# Substitutions in a nanobody against a histidine phosphatase family protein

A tryptophan on a helix, flanked by a glutamate, marked the site where a designed nanobody met its target, a histidine phosphatase family protein from a Chloroflexota bacterium. Nothing was tested at the bench; every structure and binding outcome here was computed.

Target sequence: MDLILIRHGQSQYNVDQTGGADAPLTAWGREQARRVGVYCQAQFHLAALYASTYCRARDTAEIINAQLELARVTPVDELREFDDDYGFQMPQFETPLRLLQTPTRIVPADISPQYAAFQTRVQRGLEWILARHASAFESDAQIGIVSHGGTMGTILRTITGNHAFSLDTENTGIHILRWQAQRWHILALNRTEHLECDRWRHENGKDA

Starting nanobody: EVQLVESGGGLVQAGGSLRLSCVASGITIGNHTMAWYRQPPGNERDWVATIIGSGTRYADSVKGRFTVSRDNAKNTLYLQMNSLEPEDTATYYCWDLRALIWGQGTLVTVSS

A model of the two together, with the target as the first chain:
């Protein structure tokens, strides 16, 4: 079984840090969602599509589903982004070699109470999805999940059991995780092939 | 040996009620993520309900009619089924996420 994790399209918050916790998609964010929808239709056979209840993720998933025509986009409130970062910082290390020289498993409690609560909520959201697809674990089924950079990074840290890394994800960037042979396989991180036409425009003298 | 054993299935008239039990042995179910599934005759297994801690979610076809609960003292998961319809006819299975195991199933037949 594959999990296809998709970050929401560009939001107003990504552009100018406005729109609050529930910032809407930009016009470009809607076009990114359309492109990733076409890509998903061509590259995957999704059995279901789940989304965070924040409007930028919900709307991205609905635009994707306009291509897929699944019966519904299923809301999962636990997949929302963290509400604030006042007590949340990822671990920092003096050198790139720190964990190689002194291997340490970083658990959510080592970071902050706020991160630990966020991780618990995100894990619960993942468990809701997994429990709905238990009969498909050993199959080729593919499950789509539209969420946020922080949430998707927390999913990856949760399945690895170590909260020592950050994961940078583009708007509509795709991660592919496979449950096979009783373990998770990370097949892809931050795929953006569906944006390549626009990448050409950016590279040929369009503004950064 | 880790086992889940379902019971409480049988023949019931439409509009009736049944309570299914899933007794766990070899594990303590505690706050495990657990689910009920059903397999209608000649069809695939369909998700029915999930419990995570004290939280519950239901398939749309059973929402308002079925209730999942557990009794940790008895190490048992329950499915209370009310207002049963002929479409609820299936073999019902319980499942545990942490153990990745299924029960053997219990047959529910709803007559019109």
């Amino acid at each position: 079984m594959d999990l296809i994790l998709i970050r929401h399209g560009q939001s107003q918050y990504n552009v100018d840090q406005t729109g609050g916790a529930d910032a809407p998609l930009t016009a470009w964010g809607r076009e990114q969602a359309r492109r990733v929808g076409v890509y998903c239709q061509a590259q995957f056979h999704l059995a279901a599509l789940y989304a965070s209840t924040y409007c930028r993720a919900r709307d991205t998933a609905e635009i994707i589903n306009a291509q897929l025509e699944l019966a519904r986009v299923t809301p999962v409130d636990e997949l929302r982004e963290f509400d604030d970062d006042y007590g949340f910082q990822m671990p920092q290390f003096e050198t790139p070699l720190r964990l190689l020289q002194t291997p340490t498993r970083i658990v959510p409690a080592d970071i902050s109470p706020q991160y630990a609560a966020f991780q618990t909520r995100v894990q619960r959201g993942l468990e809701w999805i997994l429990a709905r697809h238990a009969s498909a674990f050993e199959s080729d089924a593919q499950i789509g999940i539209v969420s946020h950079g922080g949430t998707m990074g927390t999913i990856l840290r949760t399945i690895t059991g170590n909260h020592a890394f950050s994961l940078d994800t583009e708007n509509t960037g795709i991660h592919i995780l496979r449950w096979q042979a009783q373990r998770w396989h990370i097949l892809a991180l931050n795929r953006t092939e569906h944006l390549e036409c626009d990448r050409w425009r950016h590279e040929n003298g369009k503004d950064a | 040996e880790v086992q889940l054993v379902e019971s409480g299935g049988g023949l019931v008239q439409a509009g009736g009620s049944l309570r299914l039990s899933c007794v766990a042995s070899g594990i303590t179910i505690g706050n495990h993520t657990m689910a009920w599934y059903r397999q209608p005759p000649g069809n695939e297994r369909d998700w029915v309900a999930t419990i995570i801690g004290s939280g519950t979610r239901y398939a749309d076809s059973v929402k308002g009619r079925f209730t999942v609960s557990r009794d940790n003292a008895k190490n048992t998961l329950y499915l209370q089924m009310n207002s049963l319809e002929p479409e609820d006819t299936a073999t019902y299975y319980c499942w545990d996420l942490r153990a990745l195991i299924w029960g053997q199933g219990t047959l529910v037949t709803v007559s019109s």

Numbering runs sequentially along each chain and follows no antibody scheme. In the starting model, the binder's Thr50, Ile52 and Arg57, all in CDR2, surrounded that tryptophan, Trp128. Arg57 also formed a salt bridge with target Glu78, while Thr33 in CDR1 hydrogen-bonded to target Glu127. Farther along, the binder's framework Tyr37 hydrogen-bonded to the target backbone from Ala131 to Ala134, and Trp95, Leu97 and Leu100 in CDR3 gathered around target Phe137. Each design below was made from, and compared with, the best so far, called the incumbent.

Design 1. Arg57Phe was a large predicted loss for binding. The arginine had paired with the target's Glu78 while resting against Trp128. Phenylalanine offers a ring but no charge, so the missing salt bridge was a plausible cause, although the variant could not be placed reliably on the target.

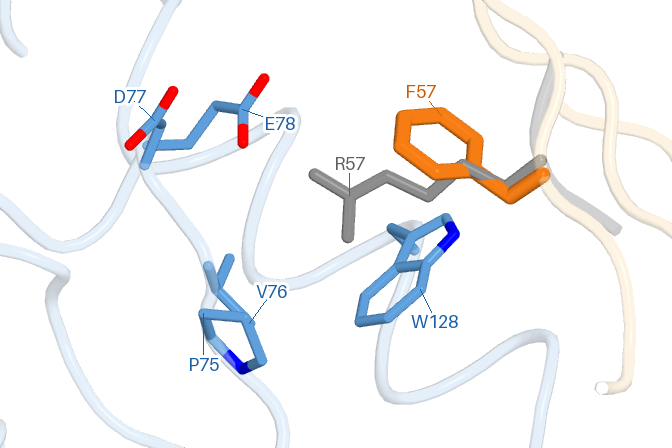
Arg57Phe, with the old side chain in gray, the new one in orange and target residues, including Glu78 and Trp128, in blue. Only one of the repeated predictions is pictured each time, with dashes for its possible hydrogen bonds; only those that persist from model to model count as bonds in the text.

Design 2. The computed binding outcome for Leu100Ile was a gain, making it the incumbent. This CDR3 side chain kept its contact with the target's Phe137 and now reached Trp179 too. The extra hydrophobic contact may have outweighed the loss of a salt bridge between binder Asp60 and target Arg72.

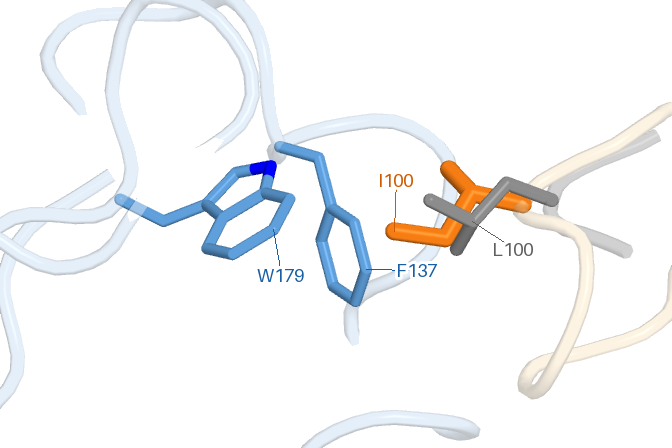
Leu100Ile beside the target's Phe137 and Trp179.

Design 3. Relative to the incumbent, Ile52Leu/Ala99Ser made the predicted interaction stronger, and both substitutions were carried forward. Leu52 touched the target's Arg124, Glu127 and Trp128 just as isoleucine had, while CDR3 position 99 made no lasting contact in either form. The contacts did not explain the gain.

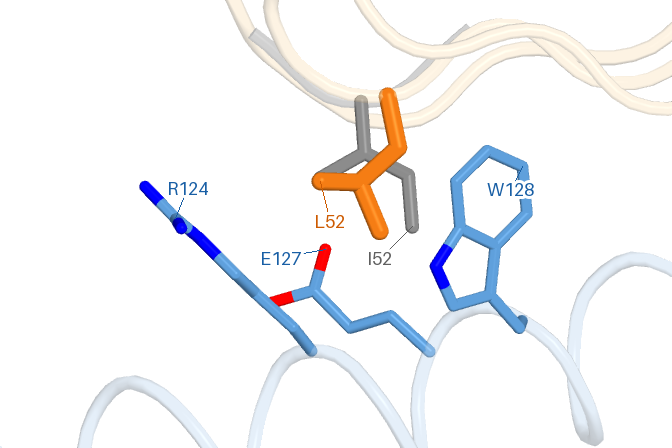
Ile52Leu with the target's Arg124, Glu127 and Trp128.

Design 4. With Leu97Ile in the binder, the complex was expected to be less stable. Leucine had lain against the target's Glu127 and Leu130, whereas isoleucine met only Glu127. Moving the branch closer to the backbone probably cost this CDR3 residue some of its reach along the helix.

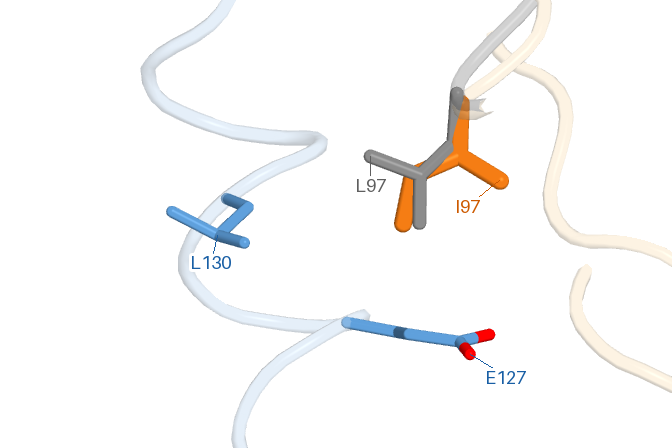
Leu97Ile next to the target's Glu127 and Leu130.

Design 5. In the Arg57Met variant, the modelled interaction was greatly weakened. Methionine kept neither the salt bridge to target Glu78 nor the contact with Trp128, and binder Thr50 came away from target Ala131. A long, flexible side chain without a charge was apparently not enough.

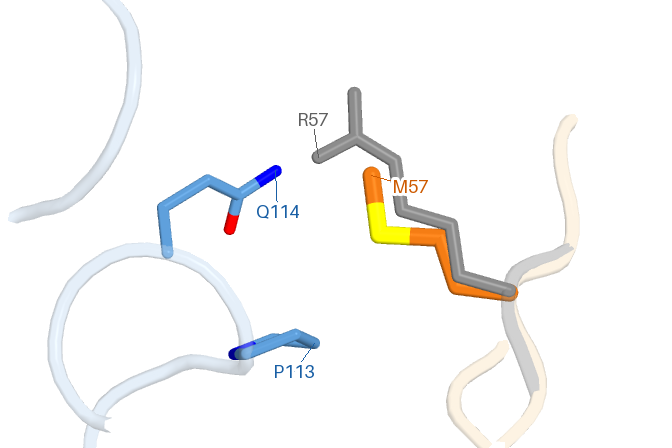
Arg57Met near the target's Pro113 and Gln114, with the old binder overlaid on the new pose.

Design 6. Thr33Asn was predicted to render the binder far less potent at binding. Threonine had nestled against the target's Glu127 and hydrogen-bonded to it. Asparagine can also donate hydrogen bonds, but its different shape may have misplaced the donor; no trustworthy arrangement emerged to check this.

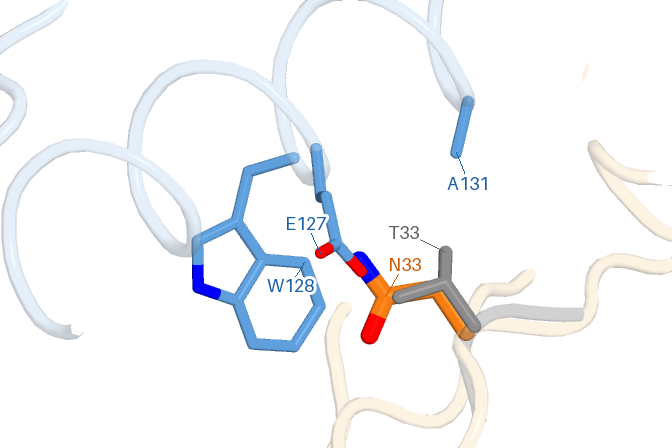
Thr33Asn superimposed on the earlier pose, with the target's Glu127, Trp128 and Ala131.

Design 7. Arg98Ala/Ile100Leu was a computed gain for binding and became the incumbent. Position 98 in CDR3 had no persistent target contact before or after. Ile100 had by then been touching only the target's Phe137, and the restored leucine reached Trp179 as well. Contact with Trp179 had thus accompanied gains in both directions of the leucine–isoleucine swap, but removing the arginine could also have been responsible here.

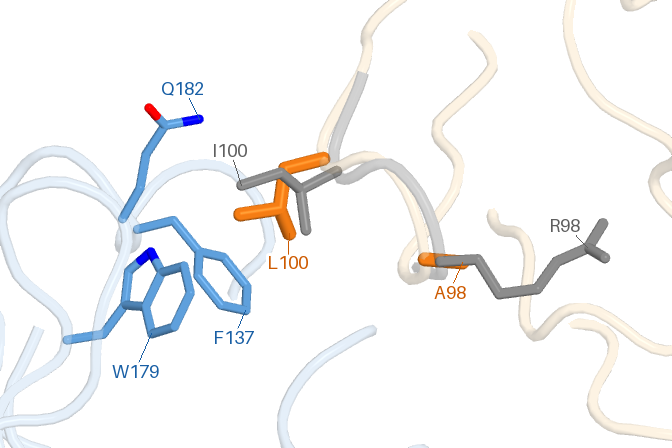
Arg98Ala/Ile100Leu with the target's Phe137, Trp179 and Gln182.

Design 8. Set against the incumbent, the predicted outcome for Ala35Phe was a heavy loss. This CDR1 alanine had only grazed the target's Ala131, and the variant found no convincing way to sit on the target. Most likely, a gap that accommodated a methyl group had no room for a phenyl ring.

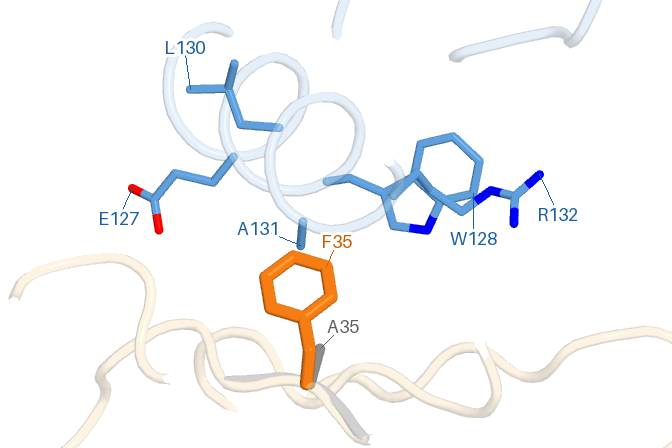
Ala35Phe overlaid on the earlier pose, among target residues including Trp128, Ala131 and Arg132.

Design 9. Thr50Trp/Leu100Met made the modelled interaction weaker than the incumbent's. Position 50 traded the target's Ala131 for Trp128, and Met100 kept target Phe137 but lost Trp179. Among the knock-on changes, binder Leu52 left target Trp128 and gained a backbone hydrogen bond to Arg124, while binder Tyr37 lost its bond to target His133. The bulky new ring may have displaced its neighbours, though neither substitution was tried alone.

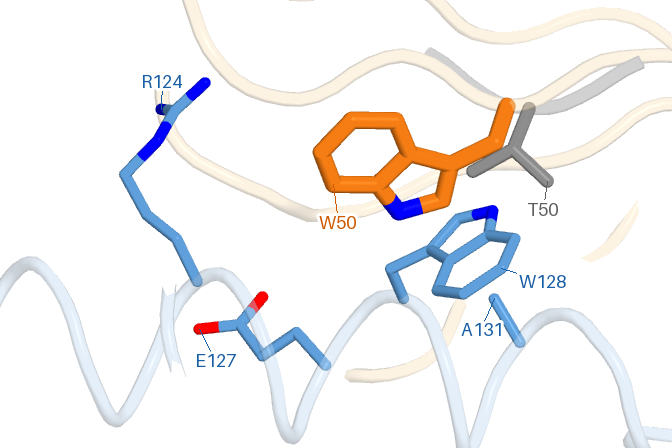
Thr50Trp with the target's Arg124, Glu127, Trp128 and Ala131.

Design 10. With Leu52Ile, the complex was expected to be about as stable as before, so leucine stayed. Leu52 had been touching only the target's Trp128 at this stage, and isoleucine added Glu127. Either isomer seemed to suit the spot, hinting that Ala99Ser had contributed in design 3, albeit in a different background.

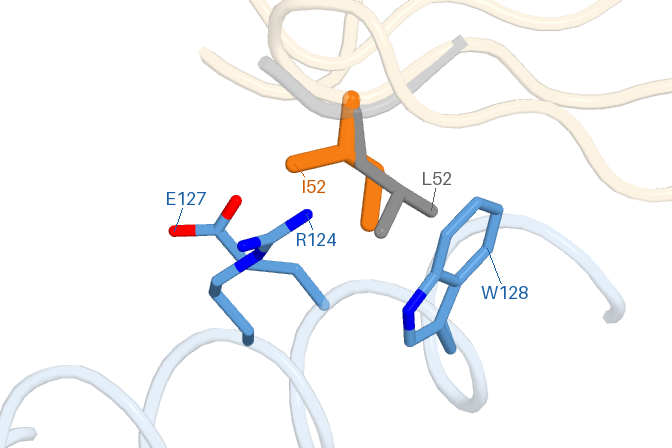
Leu52Ile beside the target's Arg124, Glu127 and Trp128.

Design 11. In the Arg57Tyr variant, the predicted interaction was sharply weakened. Tyrosine gave up the salt bridge to target Glu78, hydrogen-bonded to Glu127 and leaned on Trp128 and Ala131. The binder shifted: its Thr33 lost hold of Glu127, and its Tyr37 exchanged a bond to target Ala131 for one to Ser135. The new contacts apparently could not make up for those they displaced.

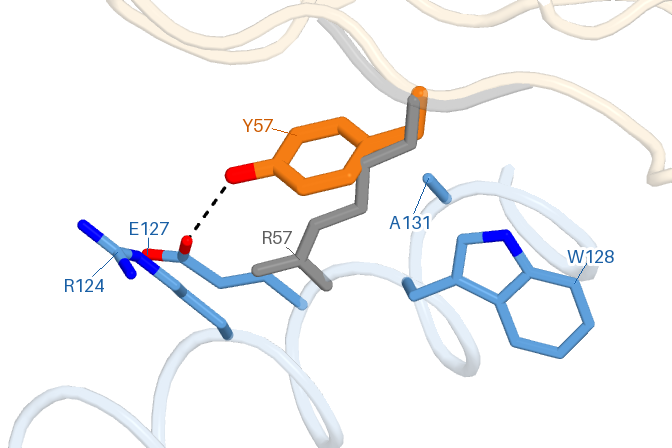
Arg57Tyr with the target's Arg124, Glu127, Trp128 and Ala131, the old binder overlaid on the new pose.

Design 12. Thr50Val was predicted to leave the binder about equally potent at binding, and it was not kept. The side chain's contact moved from the target's Ala131 to Trp128. Valine resembles threonine with a methyl in place of the hydroxyl, suggesting that the hydroxyl mattered little here.

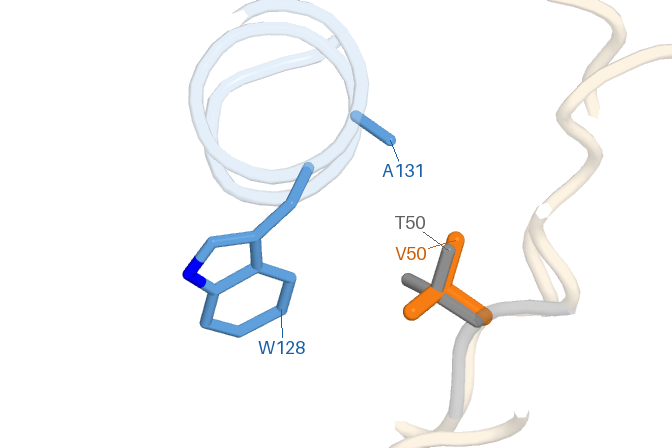
Thr50Val with the target's Trp128 and Ala131.

Design 13. Leu100His was roughly binding-neutral in the model, and the incumbent stood. Histidine stayed against the target's Phe137, lost Trp179 and hydrogen-bonded to Glu138, while binder Trp102 regained an earlier contact with target Ser135. The polar bond may have offset the lost hydrophobic contact.

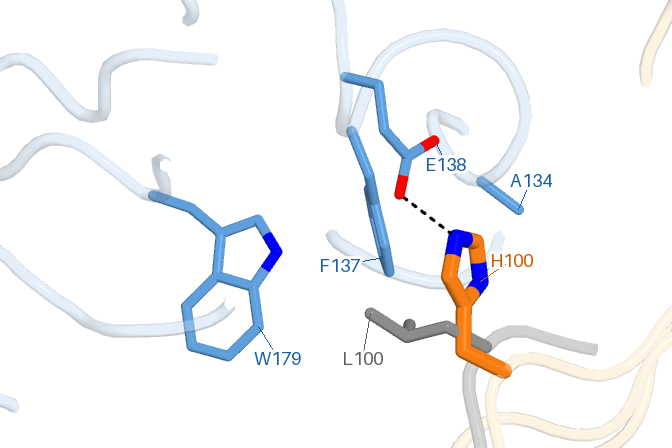
Leu100His among the target's Ala134, Phe137, Glu138 and Trp179.

Design 14. The computed binding outcome for Asn31Asp/Ser99Gly was a large loss. Neither original residue had held a regular contact with the target, and the variant's placement was uncertain, so contacts offered no explanation. A new negative charge in CDR1 or a more flexible CDR3 could have been to blame.

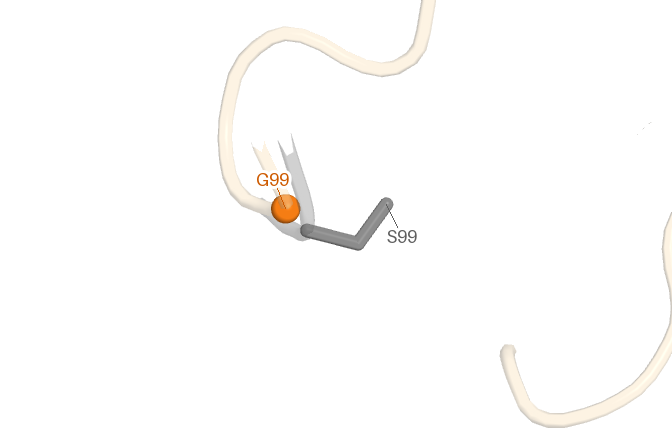
Ser99Gly superimposed on the earlier pose, with no target residue near enough to draw.

Design 15. Compared with the incumbent, Arg57Leu made the predicted interaction far weaker. Leucine still rested on the target's Trp128 but could not pair with Glu78. This was the clearest suggestion that the salt bridge, absent from every replacement at this position, accounted for much of the arginine's value.

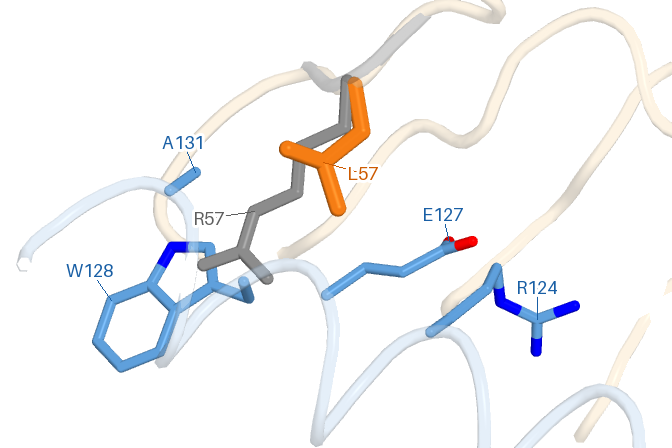
Arg57Leu with the target's Arg124, Glu127, Trp128 and Ala131, the old binder superimposed on the new pose.

Design 16. Once the binder acquired Leu52Glu/Leu97Asn, the complex was expected to be much less stable. Leu52 had covered the target's Trp128, and Leu97 its Glu127, Leu130 and Phe137. No dependable structure emerged for the variant. Both substitutions put polar groups at largely hydrophobic contacts, and the glutamate may also have been repelled by Glu127, but their effects could not be separated.

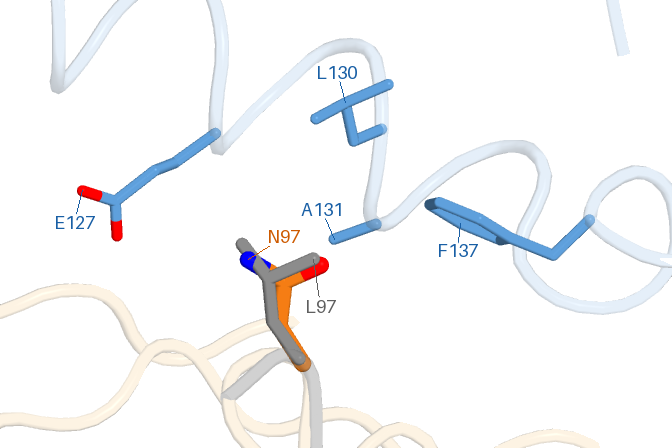
Leu97Asn overlaid on the earlier pose, with the target's Glu127, Leu130, Ala131 and Phe137.

Design 17. In the Thr33Leu/Leu97Ile variant, the modelled interaction was severely weakened. Leu33 touched the target's Glu127 and Ala131 but could not supply threonine's hydrogen bond, and Ile97 withdrew from the target. Nearby, binder Tyr37, Trp95 and Leu100 lost target His133, Ala131 and Phe137, respectively. Leu97Ile alone had cost less in an earlier background, so Thr33Leu probably added to the damage.

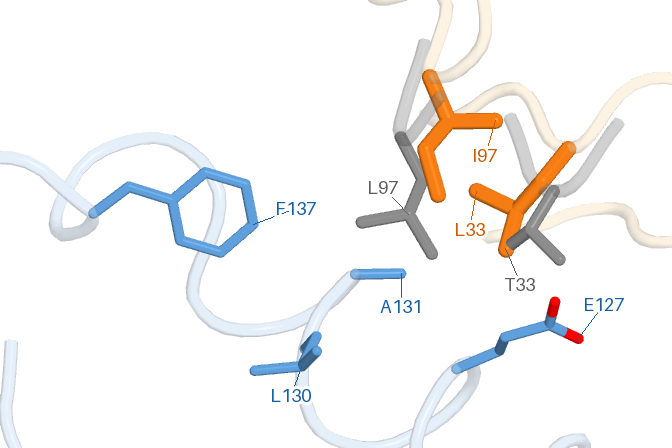
Thr33Leu/Leu97Ile with the target's Glu127, Leu130, Ala131 and Phe137.

The best binder overall was design 7, predicted to bind far better than the starting nanobody, with a confidently modelled interface. It carried Ile52Leu/Arg98Ala/Ala99Ser, position 100 having returned to leucine.

Final nanobody: EVQLVESGGGLVQAGGSLRLSCVASGITIGNHTMAWYRQPPGNERDWVATILGSGTRYADSVKGRFTVSRDNAKNTLYLQMNSLEPEDTATYYCWDLASLIWGQGTLVTVSS

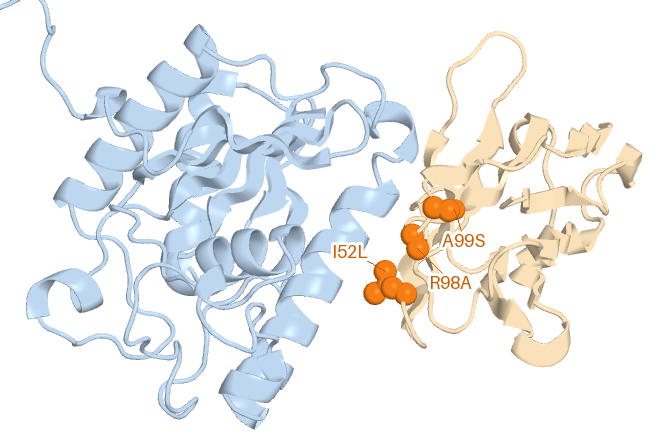
The final complex, with the target in pale blue, the binder in pale orange and side chains that differ from the start as orange spheres.

For this target, the predictions favored polar anchors set among closely fitted hydrophobic contacts. The anchors were arginine at binder position 57, paired with target Glu78, and threonine at 33, bonded to target Glu127. Around them, the models preferred leucine or isoleucine at 52 against the target's Trp128, and leucine at 97 along its Leu130 and Phe137. Binder position 50 accepted compact threonine or valine, while 100 accommodated leucine, isoleucine or histidine beside Phe137. The binder's Tyr37, Trp47, Trp95 and Trp102 completed the interface but were never varied. Its Ala98 and Ser99 arrived with predicted gains, though neither was tested alone or held a steady contact.

The predictions argued against removing the charge at 57, replacing the threonine at 33, adding bulk at 35 or using isoleucine at 97. Less certainly, because the substitutions came in pairs, they also disfavored a large ring at 50 with methionine at 100, polar residues at 52 and 97, and aspartate at 31 with glycine at 99.